Q: The target is thymidylate kinase from Senegalia massiliensis: MISKWIYILIGDNNTGKTTFQKELLKILCDENKDSRLYSGKEYKINHPYALKNSIKLFLGNRSYQEKKNSDIATVEDYFEGIFIPSDICILSSHLNKNDIQDIIKLGKEQFYNIGGVFFTNSIKKQPDKNKEITRLDWDEKFIINNKLVNENINNQQFEIKVNSQIRILSREFSQMLINRMIIQ

The starting binder is: KYKGMSFGIVRKMMSKADKALMKREGKALAKYFTRAEKYAIVQHIIDLEAGDITEEEFDAFADQVADGSEDRRRTIDAVAPAVLAMLRRNS

Backbone model:
């Protein structure tokens, strides 16, 4: 029997979460995402073990804070409406402790393990908020060691520097996911 | 009918009261089972109600996951009727 996981990518805008998500899809699902990610979607993991066992990946590209509107007024509305309960789920959240705490609670009610994925650039930029969030009821915590990039450079150079770091780090995380999937 | 449905999909169909029942049954399971085991137990109960597995197949699974522990087997035997009754009310 396979453990089910929700991983929450933690950080505000310009942390590198979207690039991290695109790289995970490319590596795990053999998806070429040159443009924006679509609204939350379930993908097949292109690995022999995952195909044999029908192991699926859900990617929620936009956080609750980005999706909140009159129809999605609460974290529960977001989770129940947009979340597809796959075997491995990648969600994201801005630095809001209460919203993240609600996602953890909702995921555990479906017997998911909950992993927190933290980014060094975000930790350096907003250490107190990240510290509060690291203390939530995580089953595991991961640190993506990406350096803070100077925000005073032009947008294209900023994106190139963020993306180059994330590509290498996402390969490492993808390998961890594959290993966990096989061993469990 | 729940044919082919995962627990996550079935949970979306539950009322607040049914979700509260599942939380209580999940706590009872947590004393003896990991989250992966709890998910598998609930999924097999759903599969049984859906007709995707037989009572014999469910019993074989329950014995396997209980792994020779009377307490683990008794817990499954207590939880399964409560969850089945809830599923039948929602069908």

A: All structures and outcomes here come from computation, not from measurement.

Q: The first design changes the binder's F to L at position 7 and K to Q at position 12. How does it fare?

A: It is predicted to bind far worse than the start. In the binder's first helix, F7 rests against target Q110 and F111, while K12 hydrogen-bonds to the backbone of target E80 and F83. The variant has no reliable bound structure, and either mutation could be responsible.

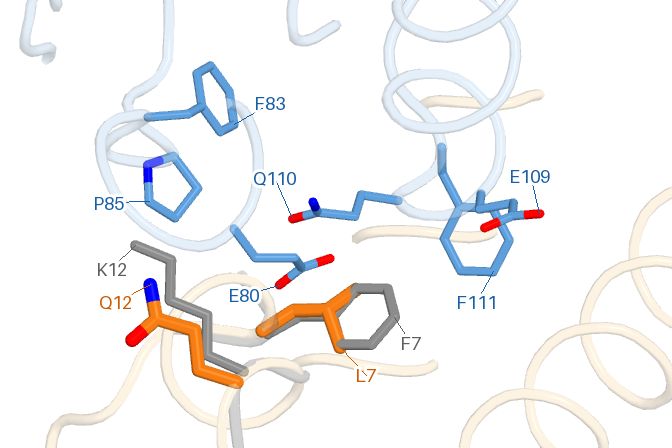
F to L at position 7 and K to Q at position 12 near target E80, F83, Q110 and F111, with old side chains gray, new ones orange and target residues blue. Only one of the repeated predictions is pictured each time, with dashes for its possible hydrogen bonds; only those that persist from model to model count as bonds in the text.

Q: What about G to Y at position 26 with R to H at position 35?

A: This design comes out far behind the start in the prediction, with no dependable placement. Binder G26 only grazes target F111, so tyrosine may lack room. Binder R35 lies against target F111 and Y112, hydrogen-bonds to the Y112 backbone and N113, and forms a salt bridge with D139. A shorter, mostly neutral histidine may not replace that network.

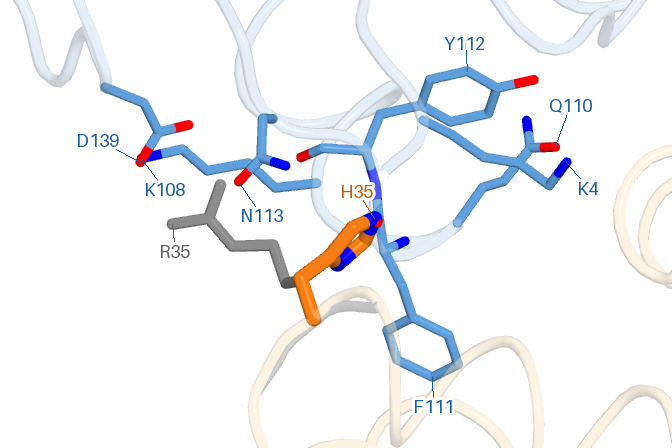
R to H at position 35, with target F111, Y112, N113 and D139.

Q: And F to M at position 7 with G to F at position 8?

A: The pair is predicted to weaken binding greatly. Methionine removes the ring beside target Q110 and F111, and phenylalanine adds bulk where binder G8 just brushes target P85 and Q110. Lost packing and crowding are both plausible, but the new arrangement is uncertain.

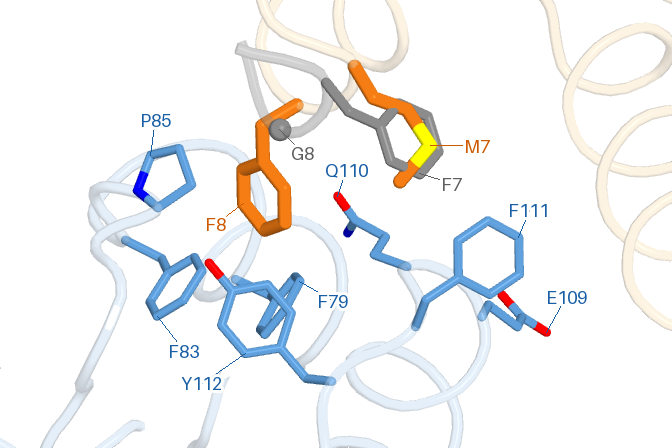
F to M at position 7 and G to F at position 8, with target P85, Q110 and F111.

Q: What does V to E at position 42 do?

A: It is predicted to be very damaging, so the start remains the best design so far. V42, in the binder's third helix, touches target F111. No convincing complex emerges with glutamate, probably because burying a charge against that nonpolar ring is costly.

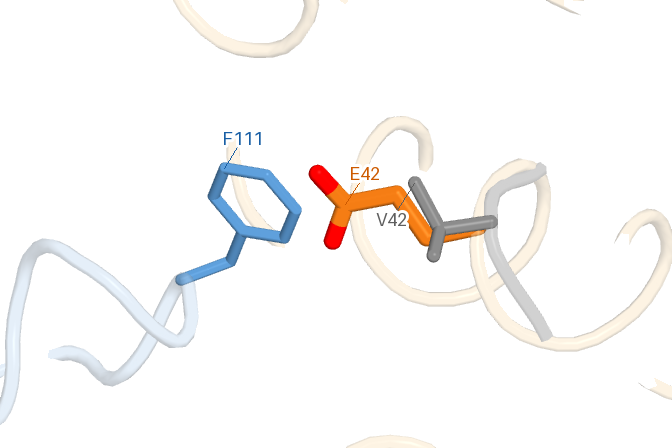
V to E at position 42, with target F111.

Q: How about A to D at position 36?

A: This design is predicted to bind better and becomes the best so far. Alanine touches only target M1, whereas aspartate also reaches S3 and hydrogen-bonds to S3 and N113, which likely explains the gain. Nearby, binder R35 now touches target K108, and binder Y39 hydrogen-bonds to target K4.

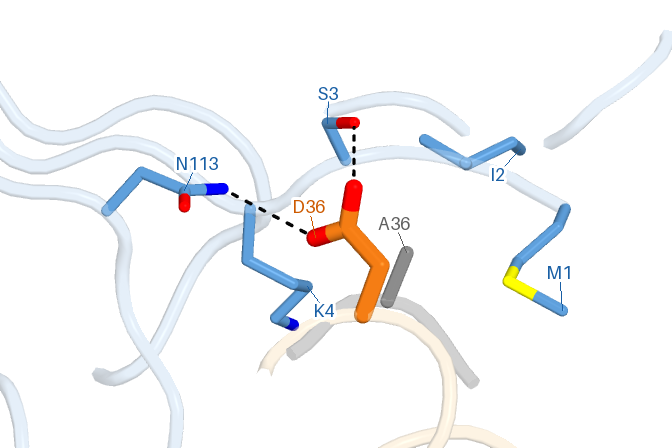
A to D at position 36, with target M1, S3 and N113.

Q: On that design, what do R to Y at position 11 and K to V at position 23 do?

A: They are predicted to strengthen binding, and both are carried forward. The old side chains form salt bridges with target E109. Without those, binder Y11 still lies against target Q110, and V23, in the binder's second helix, against target E109. Binder M22 gains contact with target F111, while binder Y39 loses its hydrogen bond. Better packing, or removing the lysine's repulsion with target K105, may outweigh the losses.

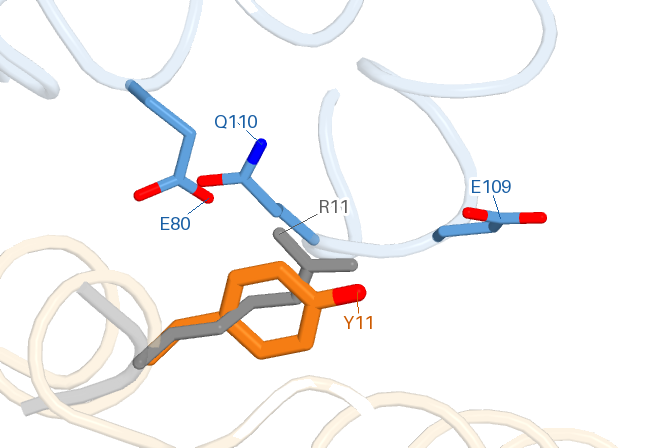
R to Y at position 11, with target E80, E109 and Q110.

Q: What happens with R to L at position 35 and Y to R at position 39?

A: Predicted binding is far worse than for the best design so far, with no trustworthy structure. Leucine cannot form arginine's salt bridge to target D139. Binder Y39 sits against target K4 and F111, where an arginine might be repelled by the lysine.

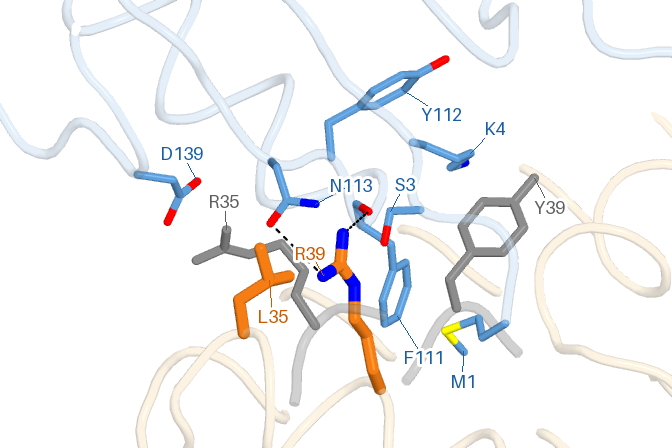
R to L at position 35 and Y to R at position 39, with target K4, F111 and D139.

Q: And K to D at position 19?

A: That is expected to hurt badly. Binder K19 forms a salt bridge with target E80. The variant's position is unresolved, but reversing the charge presumably turns attraction into repulsion.

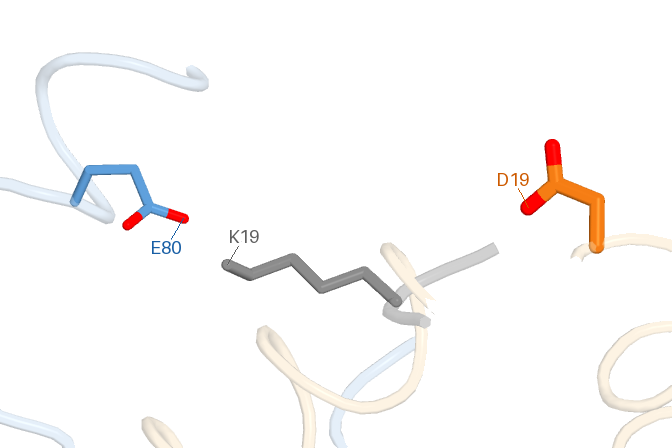
K to D at position 19, with target E80.

Q: How does Y to S at position 11 fare?

A: It comes out far behind in the prediction, without a settled binding mode. Both arginine and tyrosine here reach target Q110, so serine is probably too short to supply that packing.

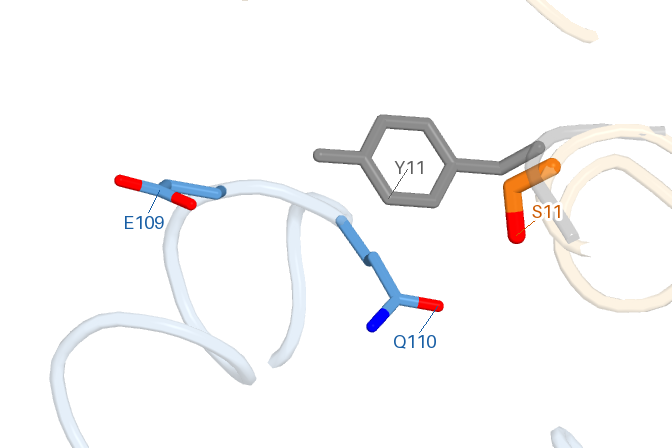
Y to S at position 11, with target E109 and Q110.

Q: What about F to W at position 7 with R to Y at position 35?

A: This design is predicted to bind much worse and cannot be placed reliably. Tryptophan may be too large for phenylalanine's spot against target Q110 and F111, while tyrosine lacks the charge that pairs with target D139. Their effects cannot be separated.

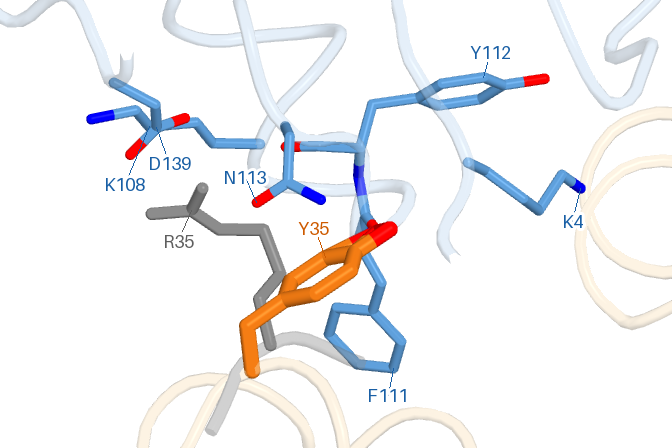
R to Y at position 35, with target F111, Y112, N113 and D139.

Q: And R to L at position 35 with E to Q at position 37?

A: Together they are predicted to be highly damaging, leaving no credible complex. Binder E37 only leans on target M1, which glutamine could plausibly do too. Suspicion therefore falls on losing the arginine's polar bonds, though no design changes position 35 alone.

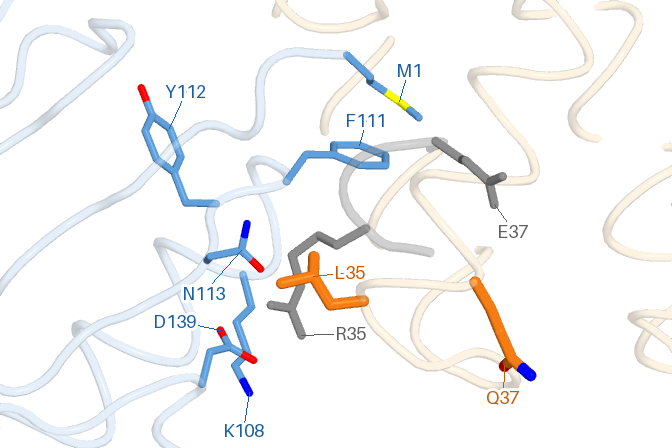
R to L at position 35 and E to Q at position 37, with target M1, Y112 and D139.

Q: What comes of Y to F at position 39 and V to A at position 42?

A: They are predicted to weaken binding sharply. Both original residues touch target F111, and the tyrosine also meets target K4. The new contacts are unknown, but trimming a hydroxyl and shrinking the valine may loosen the fit around F111.

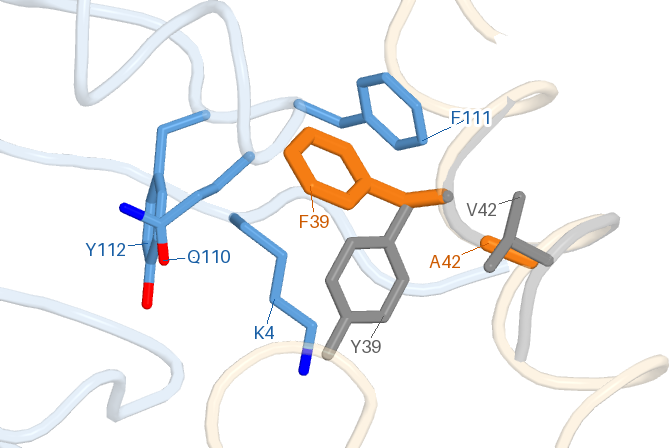
Y to F at position 39 and V to A at position 42, with target K4 and F111.

Q: How about Y to G at position 11 with K to R at position 38?

A: The design falls far behind in the prediction, with no clear bound arrangement. Arginine keeps the charge of binder K38, which lies against target F111. Glycine removes the side chain touching target Q110 and may destabilize the helix, making it the likelier cause given the serine result.

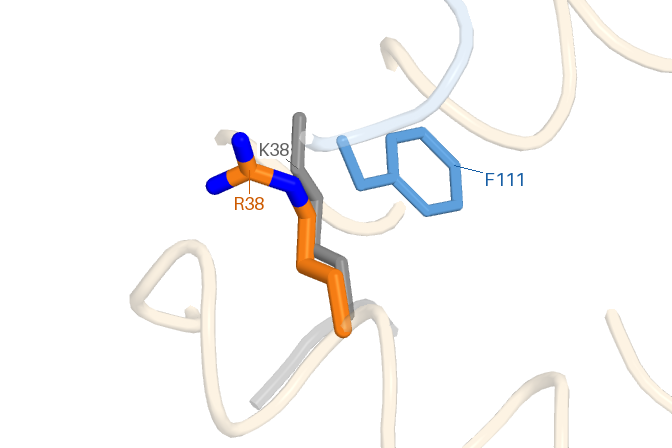
K to R at position 38, with target F111.

Q: What do V to R at position 23 and Y to E at position 39 do?

A: They are expected to hurt. Binder R23 keeps valine's contact with target E109 and restores a salt bridge, and binder E39 still touches target K4 and F111. The contacts alone do not explain the decline, though glutamate may suit F111 less well than an aromatic ring does.

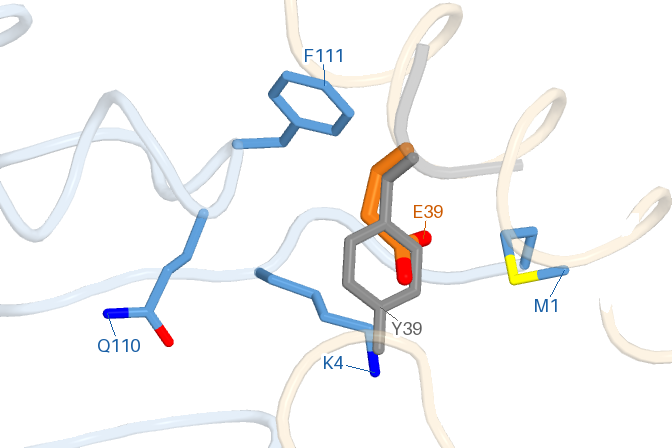
Y to E at position 39, with target K4 and F111.

Q: And K to L at position 12 with K to E at position 38?

A: This design is predicted to bind worse. Binder K12 touches target E80 and hydrogen-bonds to the F83 backbone, whereas leucine meets only target P85. Binder E38 stays against target F111, and binder Y11 gains packing and a hydrogen bond with target E109. Losing the backbone bond, or positive charge near an acidic patch, may outweigh those gains.

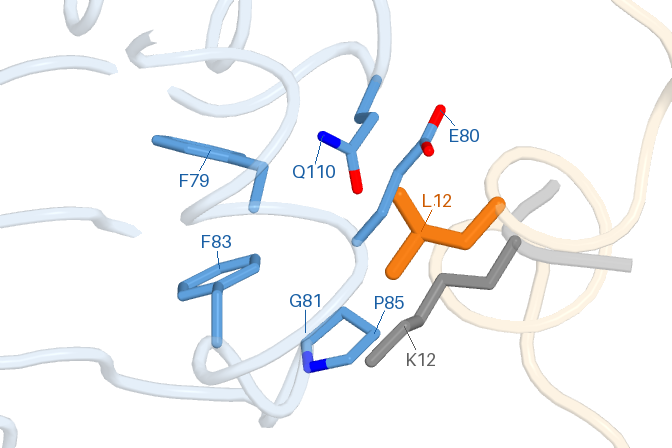
K to L at position 12, with target E80, F83 and P85.

Q: What about D to T at position 36 with K to Q at position 38?

A: The pair is predicted to be advantageous, giving a new best design so far. Binder T36 still touches target M1 and S3 and hydrogen-bonds to N113, and binder Q38 stays against target F111. The hydrogen bond to target S3 disappears, as does that between binder R35 and target N113, so the contacts do not account for the gain.

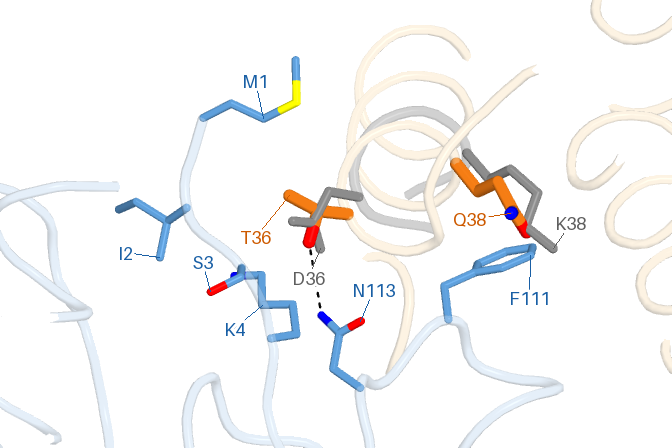
D to T at position 36 and K to Q at position 38, with target M1, S3, F111 and N113.

Q: How does E to S at position 37 fare?

A: It is predicted to be tolerated, with essentially no change, and is not carried forward. Glutamate rests on target M1 while serine hardly reaches it, suggesting that this contact matters little.

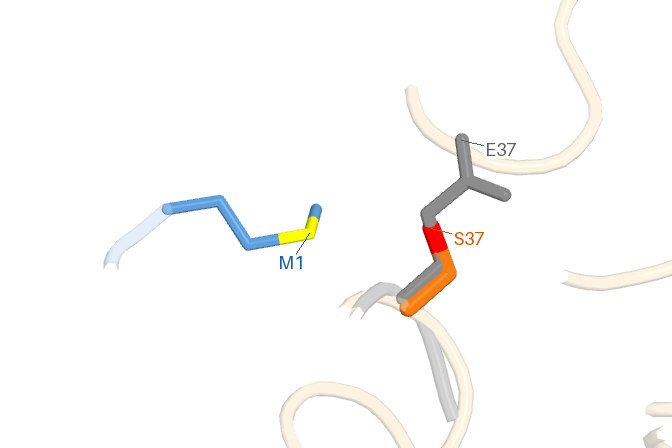
E to S at position 37, with target M1.

Q: Which design is best overall?

A: The one carrying Y11, V23, T36 and Q38, which has a confidently modelled interface and is predicted to bind far better than the start: KYKGMSFGIVYKMMSKADKALMVREGKALAKYFTRTEQYAIVQHIIDLEAGDITEEEFDAFADQVADGSEDRRRTIDAVAPAVLAMLRRNS

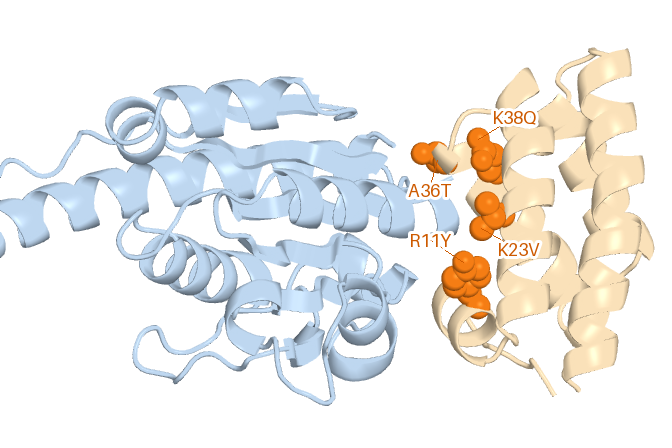
The final complex, with the target pale blue, the binder pale orange and side chains that differ from the start as orange spheres.

Q: What does this target want from a binder?

A: The predictions favor close packing around target F111, supplied by binder F7, M22, R35, Q38, Y39 and V42. Around that core, they favor binder R35 paired with target D139, binder K19 paired with target E80, and binder K12 bonded to the target backbone. Position 11 appears to need a large side chain against target Q110, and position 36 a small polar one that hydrogen-bonds to target N113. Positions 23 and 38 can be uncharged, and 37 can be small.

They disfavor acidic residues at 19 and 42 and a tiny one at 11. Every design replacing binder F7, K12, R35 or Y39 is also predicted to bind worse, although that evidence comes only from paired mutations.